# Antibody swaps against a phage head-tail connector protein

How can an antibody hold a surface that mixes charge with grease? This site on a phage gp6-like head-tail connector protein from Bacillota presents helices bearing both carboxylates and hydrophobic side chains, flanked by loops. Burying the carboxylates costs them their water unless polar partners compensate, while the hydrophobic patches call for a close fit.

Target sequence: MIPMPELRTKLRKLLDEQIPAGGSDADTRFLDADIDELLNEATNIYEAAATGWTLKAAMLQRELGQVESYSVGQERYDMRKLQDMVNYALKMAETYSRMAASSMGSVILRIQPPEVL

Starting antibody Fv: VH: EVQLQESGPSLVKPSQTLSLTCSVTGDSVTRGNWSWIRKFPGNKLEYMGYINYGGSTNYHPSLKSRISITRDTSKNQHYLQLSSVTTEDTATYYCANTGKGYWGEGTLVTVSA VL: DIVLTQSPATLSVTPGDSVSLSCRASQSVYYKLHWYQQKSHESPRLLIKYAVIRLSGIPSRFSGSGSGTDFTLSINSVETEDFGMYFCQQRGSFPYTFGGGTKLEIK

This is the structural model for those sequences.
Amino acid sequence: MIPMPELRTKLRKLLDEQIPAGGSDADTRFLDADIDELLNEATNIYEAAATGWTLKAAMLQRELGQVESYSVGQERYDMRKLQDMVNYALKMAETYSRMAASSMGSVILRIQPPEVL
Amino acid sequence: EVQLQESGPSLVKPSQTLSLTCSVTGDSVTRGNWSWIRKFPGNKLEYMGYINYGGSTNYHPSLKSRISITRDTSKNQHYLQLSSVTTEDTATYYCANTGKGYWGEGTLVTVSA
Amino acid sequence: DIVLTQSPATLSVTPGDSVSLSCRASQSVYYKLHWYQQKSHESPRLLIKYAVIRLSGIPSRFSGSGSGTDFTLSINSVETEDFGMYFCQQRGSFPYTFGGGTKLEIK
């Protein structure tokens, strides 16, 4: 897709990565250039959203792996919260993958969840 | 199905301009970043530059003085021009859209007296 | 320029072995790293984009991991068609750059 301001705003909403009031794209997981790249590589916005959520899952899994490496008692609560966020991101990636396939008819995006190390 | 095909001379003399054409079918040169990459003897790959969806270009700094990437949207083609070539420019030249994973077959260009 | 260092330069294995190919960046490229396969007399084939996303049509024995500066391509149970060159490419900062490659060859 050709990146346009309206599409950038729409994709940020689908990714739950909206720029906060008074903030900038640096306050989110995706700079405007990152959002444009996702749009440019996608055939429809749901494909871009599926890729974005898969990247978010990978980011969160890396954070979870770092916490597990240094875990002590109170960090166990943080690990469960991060795991819930990973599970949510994977569910969102799957949901948008199905919507991308329905929107394009026969186009199927194959997204592999990232492996935890 | 997207296909990219390079065309142009296989032999160029030193100091001349190397000119290559990439013909694209199945997608538009107005969508994404359309690029030239070369592979030197010894398997070293170099990303030479690209032309974006809006027609703006970005070039490898080491080539900036002698490279030009252009396009013709009506023919759905993009072009490489590399001036003042030397034997060190001998390589296999690919047109590509690496963000989408599209590559041409590649064309060997030899720079030799 | 961001330098990508691939190791090992050559990896000799028997079909059925599992292998890991390393790509290390001189500075962070976040997740903007792609893995390519190139067999003799063929164009590069994109396997993994954004470090971790396997493209449609790529066998499930291929997987990518890592972020920042350290990246790994894993091949679980190498098959005879997997022998060839493997390159990483970073797209975190222009100019985009490639690693020197790892040759996967039959032992």

Numbering is sequential along each chain. Residues marked heavy or light belong to the antibody, and all others to the target. Every structure and binding change here is computed, not measured.

Initially, light K32, K49, Y50 and R91 engage the acidic group of D34, E37 and E41, while the heavy chain meets I2, P3, N40 and E41. Each candidate is built on and compared with the reference, the best design so far.

## 1. Light Y30→I, Y31→M and S56→Q

These swaps bring a predicted loss of affinity. In the reference, both CDR-L1 tyrosines lie against M59, light Y31 also touches A58 and hydrogen-bonds to its backbone, and light S56 meets R110. The candidate has no reliable pose. Losing two rings may matter, but the three effects cannot be separated.

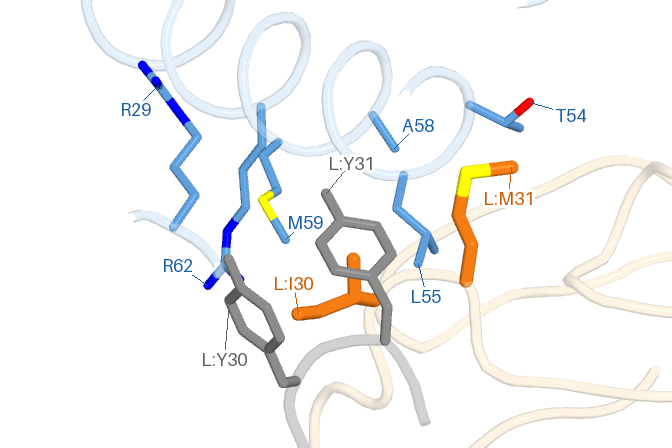
Light Y31→M and Y30→I near A58, M59 and R62, with old side chains gray, new ones orange and target residues blue. Only one of the repeated predictions is pictured each time, with dashes for its possible hydrogen bonds; only those that persist from model to model count as bonds in the text.

## 2. Heavy Y53→N and G99→S, light Y31→F

When these swaps are modeled, the complex is destabilized. They remove the heavy Y53 ring from I2 and P3, add a side chain near E41, and delete the light Y31 hydroxyl. The model cannot place the candidate with confidence, so any of them could be responsible.

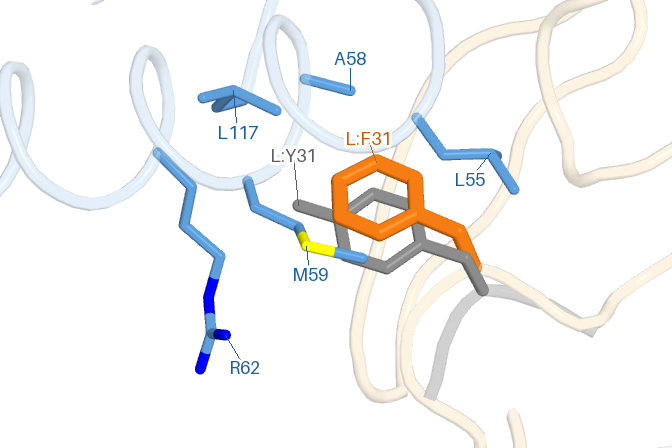
Light Y31→F beside L55, A58, M59 and R62.

## 3. Heavy R31→Q, light I53→L

This candidate is predicted to be a weaker binder than the reference. Heavy R31 only grazes N40, while light I53 in CDR-L2 rests on T54. One swap removes a charge and the other moves a branch point, but no dependable pose shows which matters.

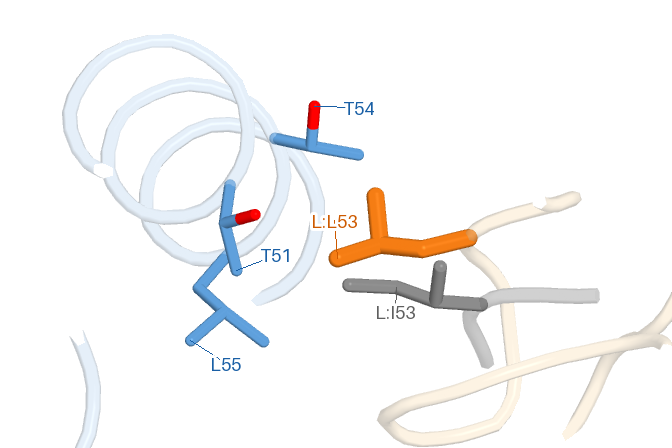
Light I53→L beside T51, T54 and L55.

## 4. Light R54→L

With this swap, the binder is expected to underperform the reference. The CDR-L2 arginine lies along Q112, in a target loop, and hydrogen-bonds to it. Leucine is shorter and has no side-chain donor. Its placement is uncertain, but this lone swap suggests that the polar contact is useful.

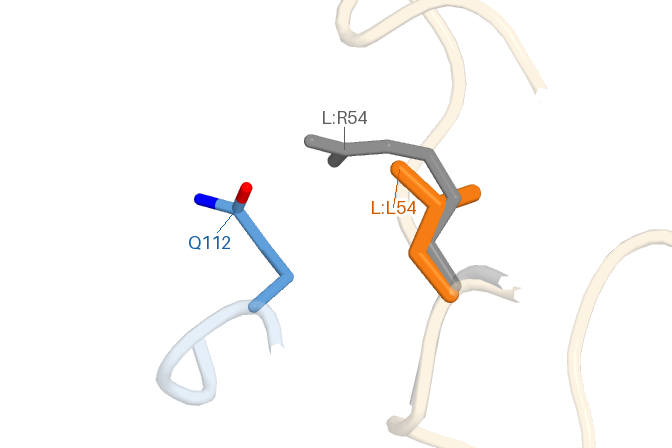
Light R54→L near Q112, overlaid on the reference pose.

## 5. Heavy R31→L and N33→D, light F94→L

Set against the reference, this candidate's predicted binding is far superior. In CDR-H1, heavy R31 and N33 only brush N40. Now heavy L31 packs against I2, pairing two aliphatic side chains, and heavy D33 hydrogen-bonds to N40, whose amide suits a carboxylate acceptor. Light position 94 makes no consistent target contact either way.

The new contacts plausibly help, but the pose also shifts and no swap is isolated. All three carry forward into the new reference.

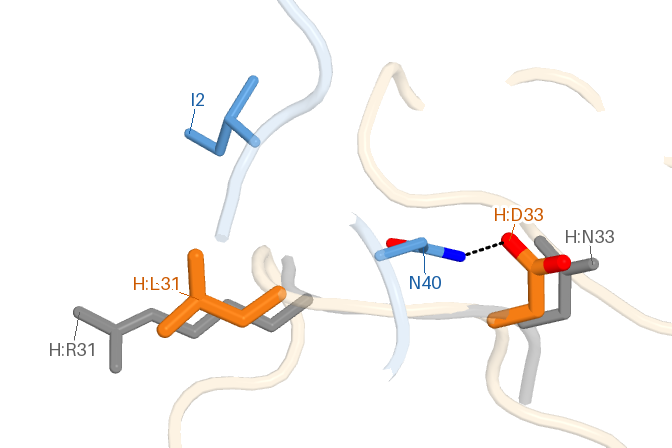
Heavy R31→L and N33→D beside I2 and N40.

## 6. Heavy G99→S

This swap gives a large predicted loss of affinity. The CDR-H3 glycine scarcely reaches E41, yet serine leaves the complex without a credible pose. The loop may need glycine's backbone freedom or lack room for a side chain. This swap could also have contributed to the loss in candidate 2.

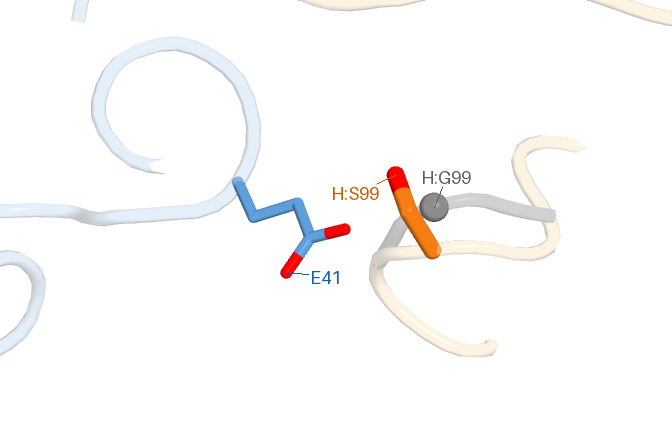
Heavy G99→S beside E41.

## 7. Heavy T30→N and Y53→M, light Y30→I

The modeled complex is strongly destabilized by these swaps. In the reference, heavy T30 skims I2, heavy Y53 covers I2 and P3, and light Y30 touches M59. Two flat rings give way to nonaromatic chains that may fit less well, though the unresolved pose leaves the cause open.

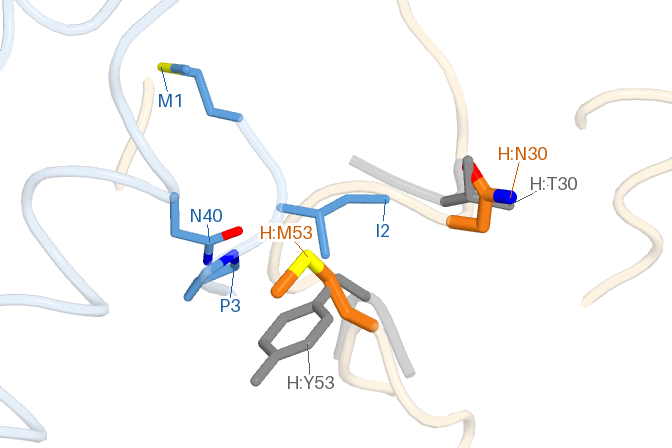
Heavy Y53→M and T30→N near M1, I2, P3 and N40, overlaid on the reference pose.

## 8. Light L33→G and G92→Y

This candidate is predicted to bind more strongly than the reference. Neither position, in CDR-L1 and CDR-L3 respectively, holds a steady target contact before or after. Elsewhere, light Y30 loses its contact with M59, and light Y50 its contact with L38. The contacts do not explain the gain, though altered loop shape is a possibility. Both swaps enter the reference.

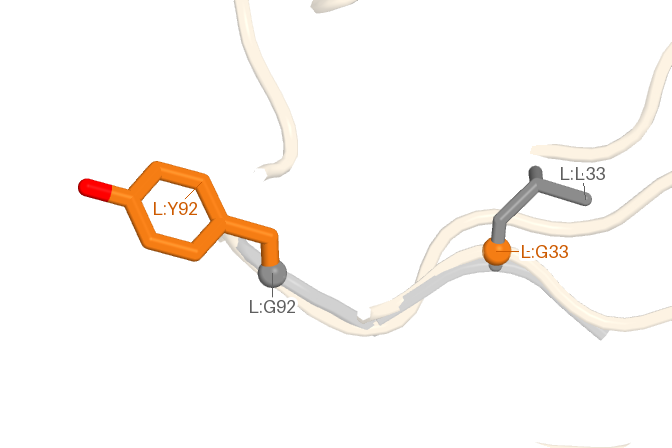
Light L33→G and G92→Y, with no target residue close enough to draw.

## 9. Heavy Y53→R and G99→S, light Y31→L

In the model, this binder falls far short of the reference. Arginine puts a charge where heavy Y53 meets nonpolar I2 and P3, and leucine replaces the light Y31 ring, which by now rests on L55 and M59. No convincing pose emerges. Heavy G99→S, already costly alone, could be explanation enough.

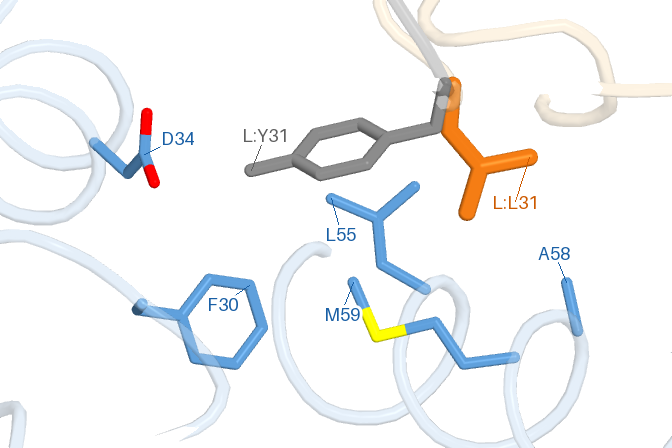
Light Y31→L near F30, D34, L55, A58 and M59, overlaid on the reference pose.

## 10. Heavy L31→I and G99→E

Compared with the reference, predicted binding is far inferior. Isoleucine changes the branching of the side chain against I2, while glutamate replaces the loop glycine and adds negative charge near E41. Strain or repulsion is plausible, but the pose is uncertain and isoleucine's own effect is unknown.

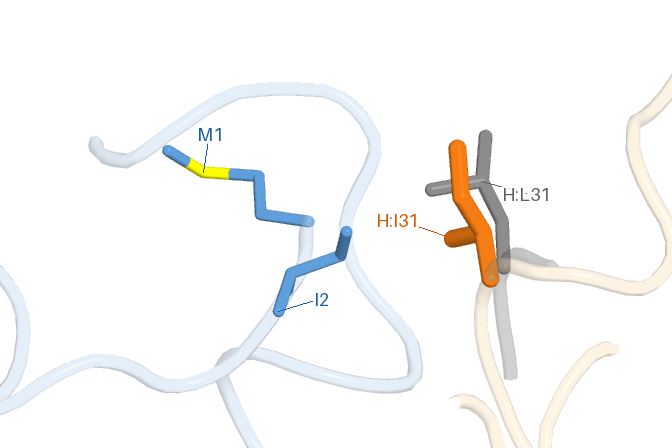
Heavy L31→I near M1 and I2, overlaid on the reference pose.

## 11. Heavy Y53→F and G99→Y

Predicted affinity drops sharply with this pair. Phenylalanine keeps a ring for I2 and P3, whereas tyrosine adds considerable bulk to CDR-H3 near E41. The candidate finds no reliable pose. Because the glycine changes too, this does not show that heavy Y53 needs its hydroxyl.

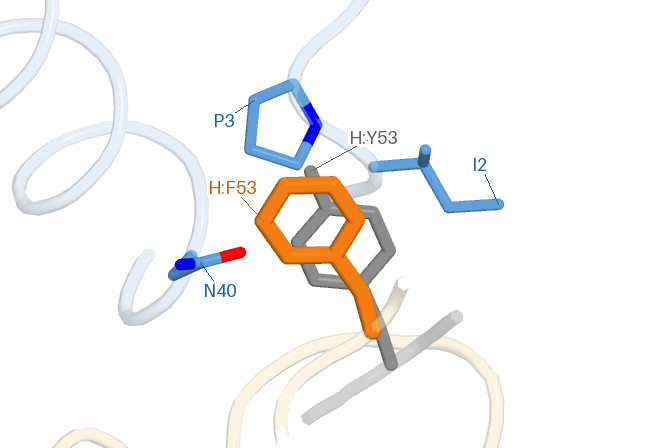
Heavy Y53→F beside I2, P3 and N40.

## 12. Heavy K100→D

Modeling this swap greatly destabilizes the complex. The CDR-H3 lysine lies against E41, bringing positive charge toward the acidic helix. Aspartate shortens the side chain and reverses the charge. Lost packing and repulsion are both reasonable inferences, although no trustworthy pose confirms them.

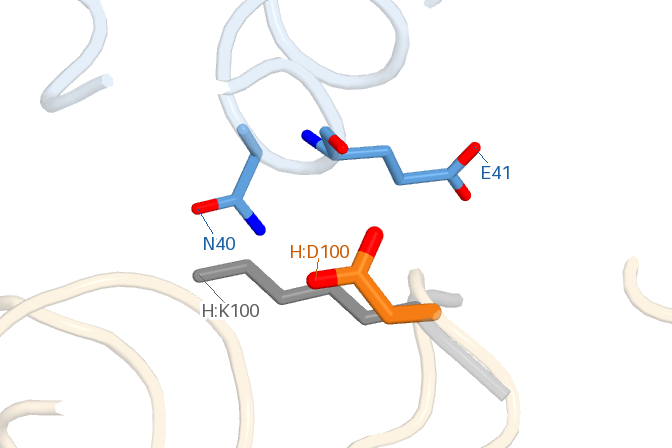
Heavy K100→D near N40 and E41, overlaid on the reference pose.

## 13. Heavy G99→R, light Y31→N and I53→F

This candidate is expected to be a much weaker binder than the reference. Arginine might complement E41, but it again displaces the glycine. Asparagine takes the light Y31 ring off L55 and M59, and phenylalanine may crowd the spot where light I53 now nestles against T51, T54 and L55. With the pose undetermined, the causes stay entangled.

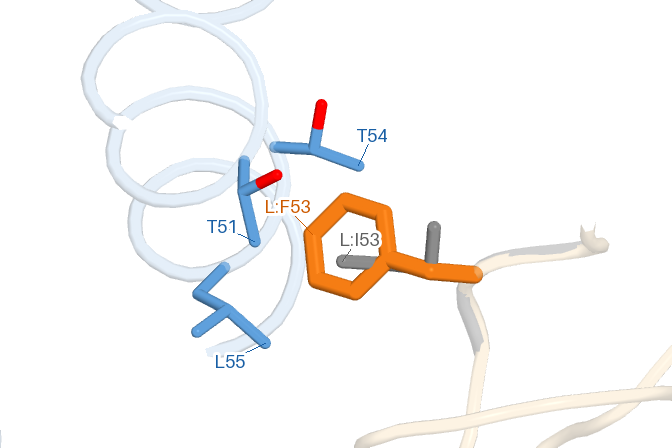
Light I53→F near T51, T54 and L55, overlaid on the reference pose.

## 14. Heavy G32→A, light I53→L

This binder is predicted to underperform the reference by a wide margin. Heavy G32 hydrogen-bonds to N40 through its backbone, a geometry that an added methyl could disturb. Leucine reshapes the side chain facing T51, T54 and L55. As in candidate 3, light I53→L accompanies a poorly defined pose but is not tested alone.

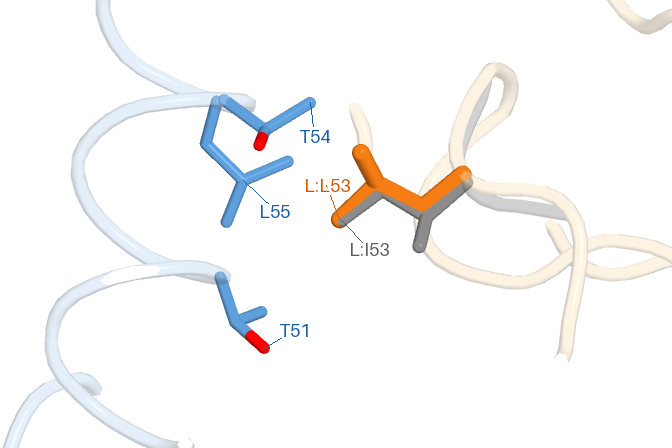
Light I53→L near T51, T54 and L55, overlaid on the reference pose.

## 15. Heavy Y53→H

Predicted binding is about indistinguishable from that of the reference. Histidine lies against I2 and P3 just as tyrosine does, suggesting that a flat ring suffices at this CDR-H2 position and that the hydroxyl is dispensable. The reference keeps tyrosine.

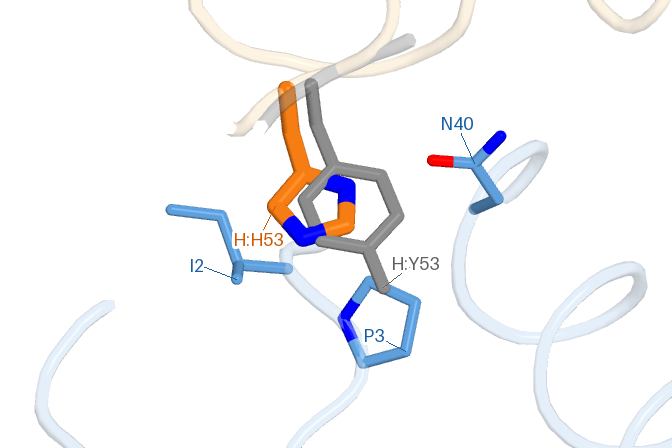
Heavy Y53→H beside I2, P3 and N40.

## 16. Light Y31→W

This swap yields a predicted gain in affinity. Tryptophan keeps tyrosine's contacts with L55 and M59 and extends to F30 and D34, while heavy Y53 gains a contact with N40. The broader indole probably covers this largely hydrophobic patch more fully. The swap is kept.

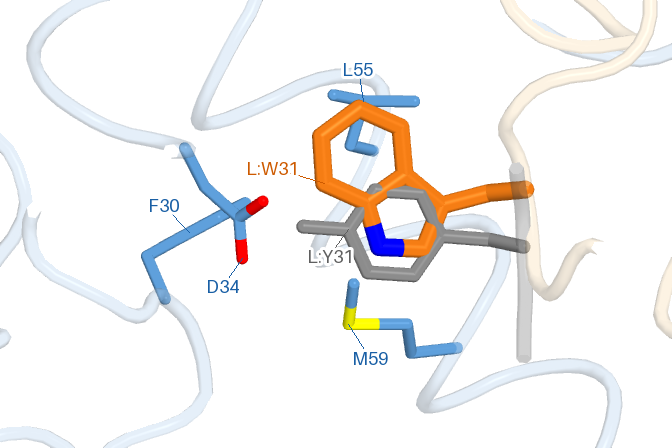
Light Y31→W beside F30, D34, L55 and M59.

## What this target wants from a binder

Candidate 16 is the best design overall, with a confidently modeled interface and predicted binding far better than the start. It carries heavy R31→L and N33→D with light Y31→W, L33→G, G92→Y and F94→L.

Final sequence: VH: EVQLQESGPSLVKPSQTLSLTCSVTGDSVTLGDWSWIRKFPGNKLEYMGYINYGGSTNYHPSLKSRISITRDTSKNQHYLQLSSVTTEDTATYYCANTGKGYWGEGTLVTVSA VL: DIVLTQSPATLSVTPGDSVSLSCRASQSVYWKGHWYQQKSHESPRLLIKYAVIRLSGIPSRFSGSGSGTDFTLSINSVETEDFGMYFCQQRYSLPYTFGGGTKLEIK

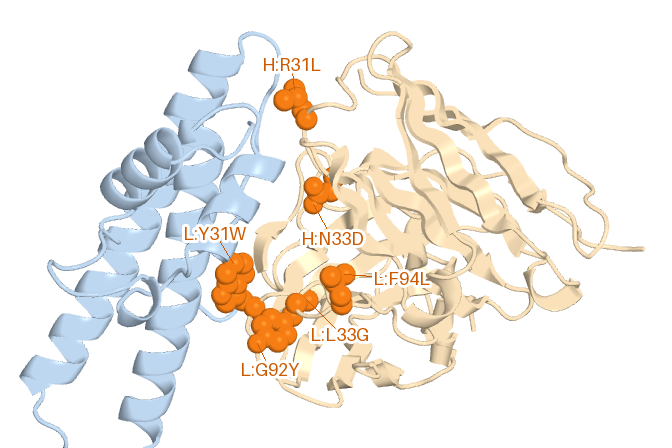
The whole final complex, with the target pale blue, the binder pale orange and side chains that differ from the start as orange spheres.

The predictions favor positive charge and hydrogen-bond donors facing the acidic helix. In the final model, light K32 forms salt bridges with D34 and E37, light K49 and R91 pair with E41, and light Y50 hydrogen-bonds to E37 and E41. These four residues are never varied, so their support is structural only. Single swaps do support keeping heavy K100 against E41 and light R54 at Q112.

On the nonpolar patches, the predictions favor a broad aromatic at light 31 and a ring, tyrosine or histidine, at heavy 53. Aliphatic heavy L31 on I2, light I53 against T51, T54 and L55, and hydrogen bonds to N40 from heavy D33 and the heavy G32 backbone also belong to the favored design, though none is tested singly. Light G33, Y92 and L94 arrive with predicted gains but have no evident role in contact.

The clearest changes to avoid are an acid at heavy 100, leucine at light 54 and replacement of heavy G99. Every candidate lacking that glycine is predicted to bind worse, although only serine is tested alone.